# Editing a minibinder against an Apea-like HEPN domain protein

The target was an Apea-like HEPN domain-containing protein from Gammaproteobacteria, possibly a single domain of it. Its site was mostly helical, with a nonpolar patch bordered by charged and polar side chains.

Target sequence: MVSKSKKTLPYFKVNGNTISVQLDTSTLFNNSQELTASPIDIYINRNKYFLMKLGLIERSGIITNHDSNDIDIYNLFLLGLVSNVESYFRRVIREIILVDQTSYHKCLEQSLTYAAAIHHTNELLPEALLEHCSFISFENIKSTVNTFTGLSFGGQSIEQTEVRKSIFLFEQLCQLRHCIVHRAGLLGSKNAIKLGLDTHKSFFEKPICLDLNFLQEASTICLNCVKSFNTFAFNTLIDRYIENNKRNIIWNYTIDKKWFSKYYRLFTSEEINRDLVSQGENVYNAKKIYDLLRAYHR

Starting minibinder, 74 residues: MDPEFRRILRRADRTFRRIVRELRRNGTLSPEVKREFYRAFEEFLEYLDRNPGIISDDEPWLFWQFFQFNVIVR

Predicted starting complex, target first:
């Protein structure tokens, strides 16, 4: 029973009454199907529309980084860029689990909620395994990739060094994300330490101030992170499949494309191929890449 | 495809190929190539101002190309 005592202390409302609101979230979802493109193509497609909107909005003069009210809008665009990289990692790992037997077997040891076990489709069940994973730091990406796929990028090859370098730069963007999400866009000491204390210590509790030029650079950092991992994962998973199955591989494209095309379709990018054609560069189709692979191994 | 957009796309493609070729050959871009890039980009942006609805995937793709190259050119 709510108190009806006449002895309740005075209650002073300094900001007015709340407004009664009812929320029904069941009306906020639709039945749209996820795109059937490769994870990198889904990433690029989302980014190109996102960045076009940013460029046009700024060109119109609707936002400017000189207005303190607009600074938060620029910050939201950085959050979107980082979020799209996280979505790529979730999607690519999910697809690796569905294609690669070694990764599938590593996932058999993982736990699901009862609701997920009952209600997820078979194709989306790996997404339930990834629900609690984070992709906002070098260590998060490294450990999650290893747990679900067995892949590691700590070695000395050029390819692995590029992956680590690109993820390290992406982690710098994640420090800015942390400030935006948790600190109202103000620099914290923990973030300043990770970004470089000597160059950031004078900016403690100062607001982030982004512009279009930085967001262009950030989008390049994000794309490099995705591209470097995508190439690394393709090559490493192929090498692992070949090593695990070398007695059974015939080295005939018609026969081998049954397994090869699964990896190729997972990692190929029609969007990047379109870019390369526009730039006058060579584009290698599945058969050409397979022939190079065969020549290297036999 | 709109004939004006097709012309803009062909001009952009020539510009991108020239940028790639000069970077590969010389490691830098001449002022003439930079001016050509910004003229092509501005022509495309003016087209978008006159045609605010997105009709296909080609406009976002071309914007994406200009955006990526701008990091290199500027």
């Amino acid at each position: 029973m709510v108190s009806k005592s006449k002895k309740t202390l005075p209650y002073f409302k300094v900001n007015g009454n709340t407004i009664s609101v009812q929320l029904d979230t069941s009306t906020l979802f639709n039945n749209s199907q996820e795109l059937t493109a490769s994870p990198i193509d889904i990433y690029i497609n989302r980014n190109k529309y996102f960045l076009m909107k940013l460029g046009l909005i700024e060109r119109s003069g609707i936002i400017t980084n000189h207005d303190s009210n607009d600074i938060d809008i620029y910050n939201l665009f950085l959050l979107g860029l980082v979020s799209n990289v996280e979505s790529y990692f979730r999607r690519v790992i999910r697809e690796i689990i569905l294609v690669d037997q070694t990764s599938y077997h590593k996932c058999l040891e993982q736990s699901l909620t009862y609701a997920a076990a009952i209600h997820h489709t078979n194709e989306l069940l790996p997404e339930a395994l990834l629900e609690h994973c984070s992709f906002i730091s070098f260590e998060n990406i490294k450990s999650t990739v290893n747990t679900f796929t067995g892949l590691s990028f700590g070695g000395q090859s050029i390819e692995q060094t590029e992956v680590r370098k690109s993820i390290f730069l992406f982690e710098q963007l994640c420090q800015l994300r942390h400030c935006i999400v948790h600190r109202a866009g103000l620099l914290g000491s923990k973030n300043a330490i990770k970004l470089g204390l000597d160059t950031h210590k004078s900016f403690f509790e100062k607001p982030i101030c982004l512009d279009l030029n930085f967001l262009q650079e950030a989008s390049t950092i994000c794309l490099n992170c995705v591209k470097s991992f995508n190439t690394f994962a393709f090559n490493t998973l192929i090498d692992r499949y070949i090593e695990n199955n070398k007695r059974n591989i015939i080295w005939n494209y018609t026969i081998d494309k049954k397994w090869f095309s699964k990896y190729y379709r997972l990692f190929t990018s029609e969007e990047i191929n379109r870019d390369l054609v526009s730039q006058g560069e060579n584009v290698y189709n599945a058969k050409k890449i397979y022939d190079l692979l065969r020549a290297y191994h036999r | 495809m709109d004939p004006e957009f097709r012309r803009i796309l062909r001009r952009a493609d020539r510009t991108f190929r020239r940028i790639v070729r000069e970077l590969r050959r010389n490691g830098t871009l001449s002022p003439e190539v930079k001016r050509e890039f910004y003229r092509a980009f501005e022509e495309f942006l003016e087209y978008l101002d006159r045609n605010p609805g997105i009709i296909s995937d080609d406009e976002p793709w071309l914007f994406w190309q200009f955006f990526q190259f701008n990091v290199i050119v500027r």

All structures and binding changes were computed, and none was measured at the bench. Each round applied edits to the best binder so far, called the reference.

## The nonpolar patch and its borders

Round 1 paired R17K with W64Y. Here the edits sharply lowered predicted binding. In the reference, W64 on binder helix 3 had nestled among the target's I44, N47, K48, L51 and L223, while R17 on helix 1 hydrogen-bonded to the backbone of target V277. The variant could not be placed reliably. Tyrosine may have filled tryptophan's space poorly, though neither edit was tested alone.

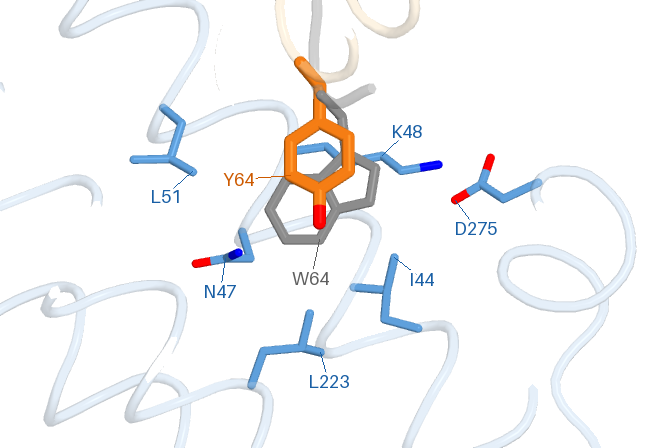
W64Y beside target I44, K48, L51 and L223, with the old side chain gray, the new one orange and target residues blue. Throughout, dashed lines are the polar contacts of just the one model drawn; the discussion ignores those that don't recur across predictions.

When the binder underwent V20A, S56A, D58Y and F67Y in round 2, its complex was predicted to form far less readily. No dependable arrangement emerged. D58Y removed the charge that had paired with target R274, and V20A shortened a side chain resting on target Q279. F67Y added a hydroxyl near target L51 and L212, while loop residue S56 had made little contact.

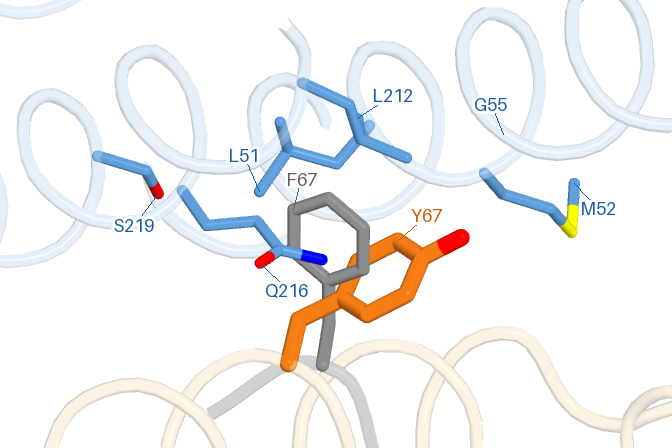
F67Y near target L51, L212 and Q216.

What R24K, Q65H, F69I and R74K did in round 3 was greatly reduce modelled binding, leaving the binder's position uncertain. Binder R24 had paired with target E281, F69 had leaned on target Q279, and Q65 and R74 had supplied hydrogen bonds. Lysine keeps arginine's charge but lacks its branched tip, which may have mattered where R74 met target N213, Q216 and E217.

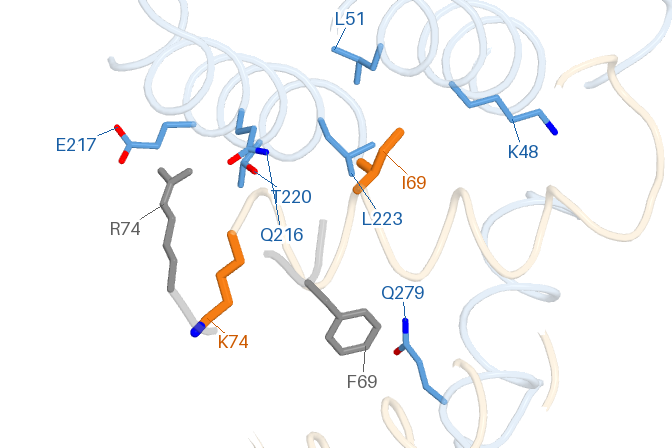
R74K and F69I, overlaid on the reference pose, with target Q216, E217 and Q279.

Round 4 brought L45M, D57T, E59R and F69R. Here predicted binding fell steeply. Binder D57 had formed a salt bridge with target K48, and L45 on helix 2 had lain against target R59. The new contacts could not be trusted, but removing acids and adding arginines plausibly suited these basic surroundings poorly.

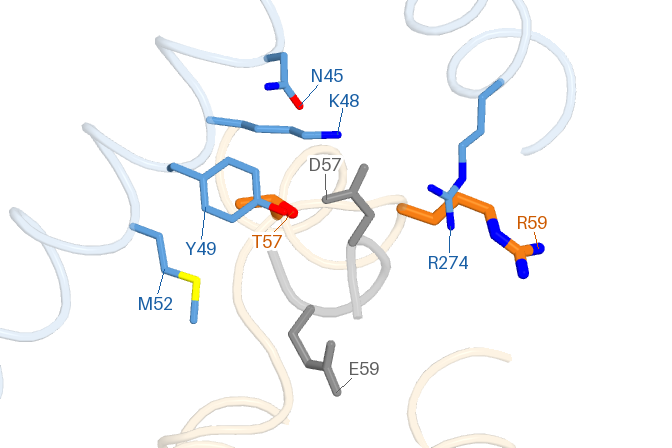
D57T and E59R, overlaid on the reference pose, near target K48, Y49 and M52.

With V20E, N70L and V71S in round 5, the complex was expected to form much less readily, and its geometry was unresolved. Binder N70 had hydrogen-bonded to target Q216, with V71 resting against the same residue. Leucine could not supply that bond, serine offered less nonpolar surface, and V20E introduced a charge where valine had met target Q279.

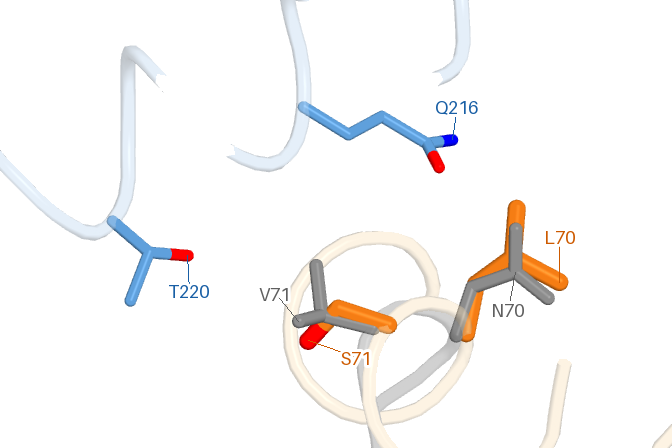
V71S and N70L, overlaid on the reference pose, beside target Q216 and T220.

What W64P, F67N and R74Y did in round 6 was cut predicted binding severely, with no credible placement. The edits stripped helix 3 of aromatic rings that had covered target L51 and removed the terminal arginine that paired with target E217. Proline in mid-helix may also have distorted the backbone.

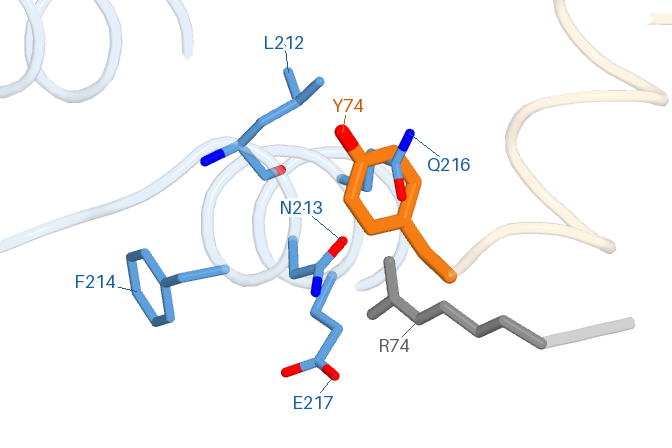
R74Y, overlaid on the reference pose, near target N213, Q216 and E217.

Round 7 combined P60V, F63N and F67M, all on helix 3. Here the edits raised predicted binding, and the variant became the reference. V60 kept proline's contacts with target K48, Y49 and M52. N63 held target M52 but let go of L51 and G55, while M67 kept target L51 and Q216 but lost L212. Elsewhere, binder I55 reached target M52 and binder V71 reached target T220. Replacing a proline and bulky rings may have let the helix settle differently, though no single edit could be credited.

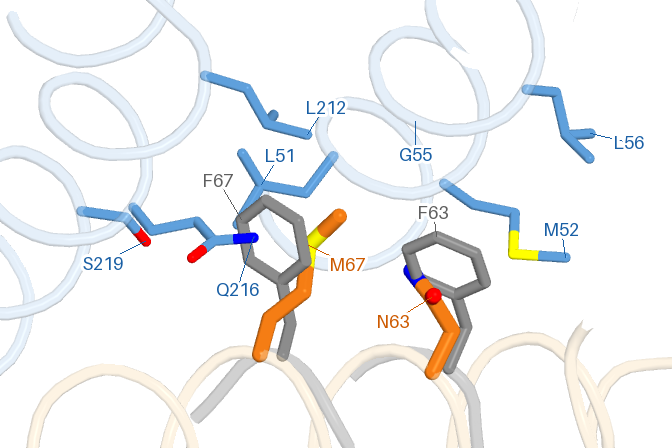
F67M and F63N facing target L51, M52, G55 and Q216.

## The polar rim and neighbouring helix contacts

When the new reference underwent R17Y and L45H in round 8, the complex was predicted to form less readily. Y17 still lay against target Q279 and G280 but lacked arginine's hydrogen bonds to the target backbone. H45 stayed against target R59. Farther away, binder Q65 lost its bond to target Q279 and binder M67 left target L51, so the cost may have been spread across the interface.

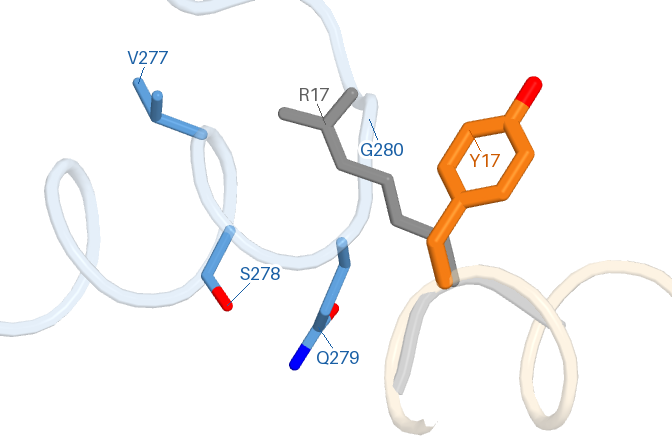
R17Y alongside target V277, S278, Q279 and G280.

What D57E, F69M and N70F did in round 9 was reduce modelled binding. E57 lost aspartate's hydrogen bond to target Y49, and F70, with no polar group to offer, only grazed target Q216. M69 remained on target Q279. Binder Q68 gained a bond to target D275, but binder Q65 lost its bond to target Q279 and V71 slipped off target Q216. The looser hold on Q216 was one plausible cause.

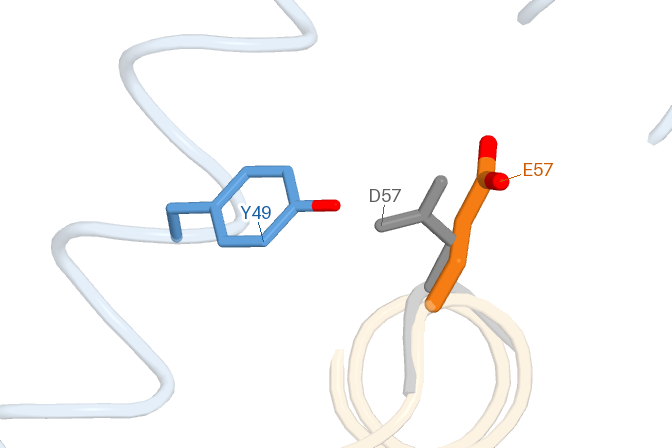
D57E next to target Y49.

Round 10 introduced E46S, D57S, Q65D and Q68F. Here predicted binding dropped sharply, and the binder had no reliable position. Its E46 and Q68 had been marginal contacts, whereas D57 had hydrogen-bonded to target Y49, and Q65 to target D275 and Q279. Aspartate at 65 would have set an acid against target D275 in place of a hydrogen-bond donor.

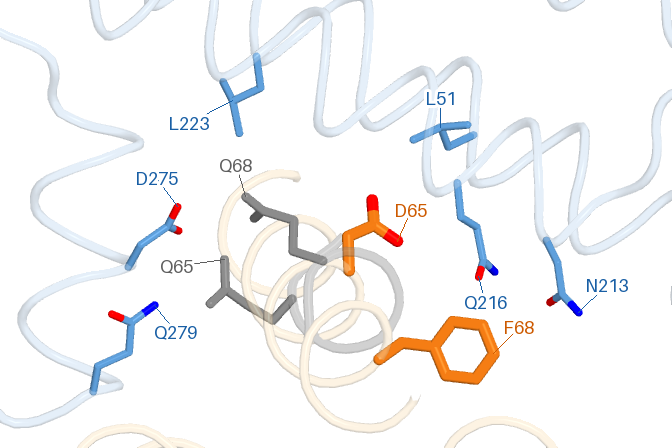
Q65D and Q68F, overlaid on the reference pose, near target L223, D275 and Q279.

After D13V, R17K, I54D and D57E in round 11, the complex was predicted to form more readily, and all four edits were carried forward. V13 and K17 rested against target S278 without their predecessors' hydrogen bonds. Loop position 54 had no lasting contact before or after. E57 gave up the bond to target Y49 and sat near the like-charged target E271, while binder Q65 lost its bond to target Q279. These contacts did not explain the gain. The round did show that R17K and D57E, both seen in losing combinations, could belong to an improved design.

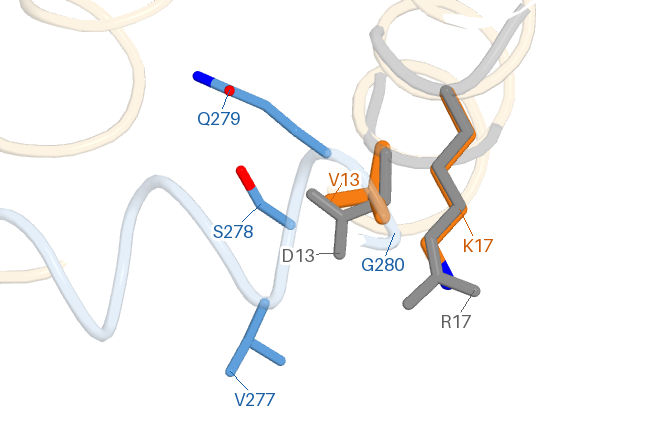
R17K and D13V beside target S278, Q279 and G280.

What R24K and M67Y did in round 12 was boost computed binding, making this variant the reference. K24 preserved the salt bridge to target E281. Y67 kept methionine's contacts with target L51 and Q216 and also reached L212, as the original phenylalanine had. That reach may have helped, but tyrosine had also appeared here in round 2, with different companion edits and binder F63 still present, so any benefit may have depended on context.

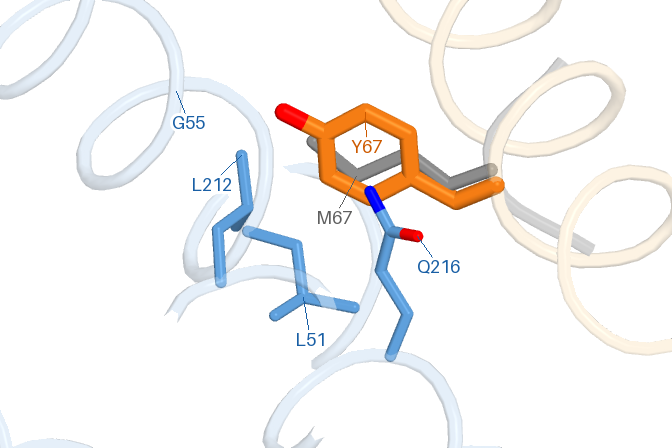
M67Y among target L51, L212 and Q216.

## The tryptophans and flanking salt bridges

Round 13 tried W64Y, Q65Y and R74L. Here the edits greatly lowered predicted binding, leaving no trustworthy model of the complex. They shrank the ring that had reached target I44 and L223, replaced the amide bonded to target D275, and put a nonpolar side chain where arginine had hydrogen-bonded to target N213 and Q216.

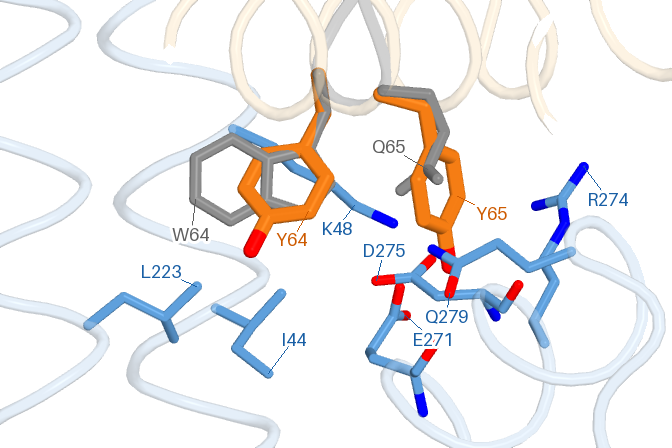
W64Y and Q65Y, overlaid on the reference pose, near target I44, L223 and D275.

When the binder underwent K17G, K24T, W61Q and W64E in round 14, its complex was expected to form far less readily. Its placement was again uncertain. Binder W61 had lain across target R274 and S278 while hydrogen-bonding to target D275, a double role well suited to tryptophan. Losing that ring and putting a charge in W64's largely nonpolar niche were likely costs. Helix 1 also gave up its side chain at 17 and its charged partner for target E281.

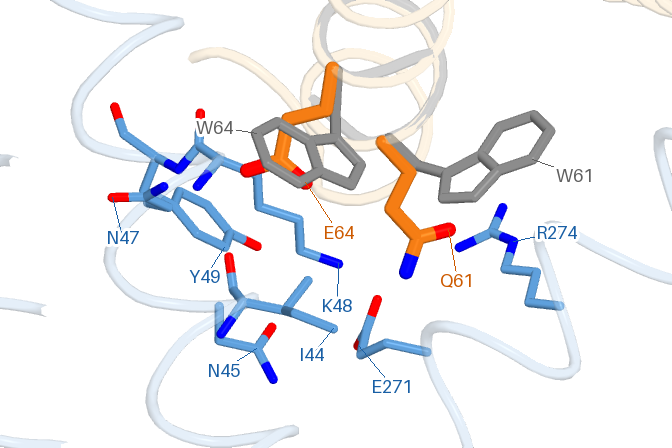
W64E and W61Q, overlaid on the reference pose, with target I44, K48 and R274.

What D49N and V60L did in round 15 was weaken predicted binding. Neutral N49 on helix 2 could not keep the salt bridge to target R59, and L60, although larger than valine, lost touch with target K48. Salt bridges from binder E42 to target R59 and from binder E57 to target R274 also disappeared, as did binder R74's hydrogen bond to target Q216, suggesting a wider shift.

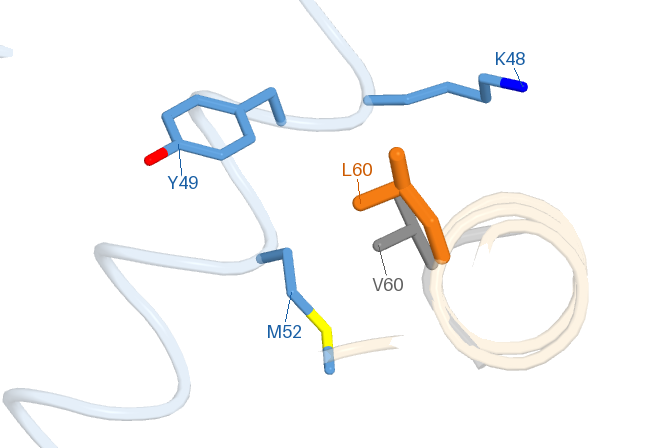
V60L beside target K48, Y49 and M52.

Round 16 made the edits F16M, K17I and D58F. Here modelled binding declined. F58 merely brushed target R274, where aspartate had formed a salt bridge. On helix 1, I17 retained only target Q279, M16 lost an already faint contact, and V13 left target S278. Either the missing charge or the looser helix could have been responsible.

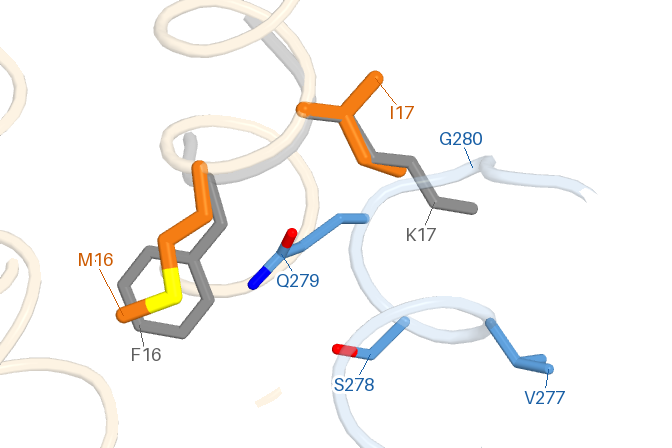
K17I and F16M near target S278, Q279 and G280.

## The interface as a whole

The best design came from round 12 and was predicted to bind far better than the start, with a confidently modelled interface. It carried D13V, R17K, R24K, I54D, D57E, P60V, F63N and F67Y.

Final sequence: MDPEFRRILRRAVRTFKRIVRELKRNGTLSPEVKREFYRAFEEFLEYLDRNPGDISEDEVWLNWQFYQFNVIVR

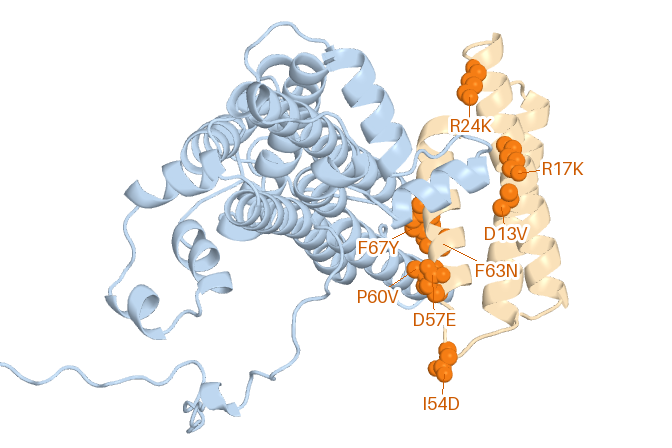
The final complex, with the target pale blue, the binder pale orange and side chains that differ from the start as orange spheres.

The predictions favored a binder anchored by helix 3, with W64 against target I44, L51 and L223, and W61 across target R274 and S278. Beside them, the best design used a compact valine at 60, a small polar residue at 63 and tyrosine at 67. Hydrogen-bonding side chains were favored at binder 65, facing target D275, and at 70 and 74, facing the target's N213 and Q216 region.

Around the rim, the predictions favored complementary charges: acids at binder 42 and 49 for target R59, acids at 57 and 58 for target K48 and R274, and a base at 24 for target E281. Lysine or arginine suited binder 17.

They disfavored every combination that replaced binder W64, Q65 or R74, made position 70 nonpolar, or neutralized the acid at 49, 57 or 58. Because edits always came in groups, these preferences rested on patterns across rounds and on modelled contacts, with the strongest case for keeping W64.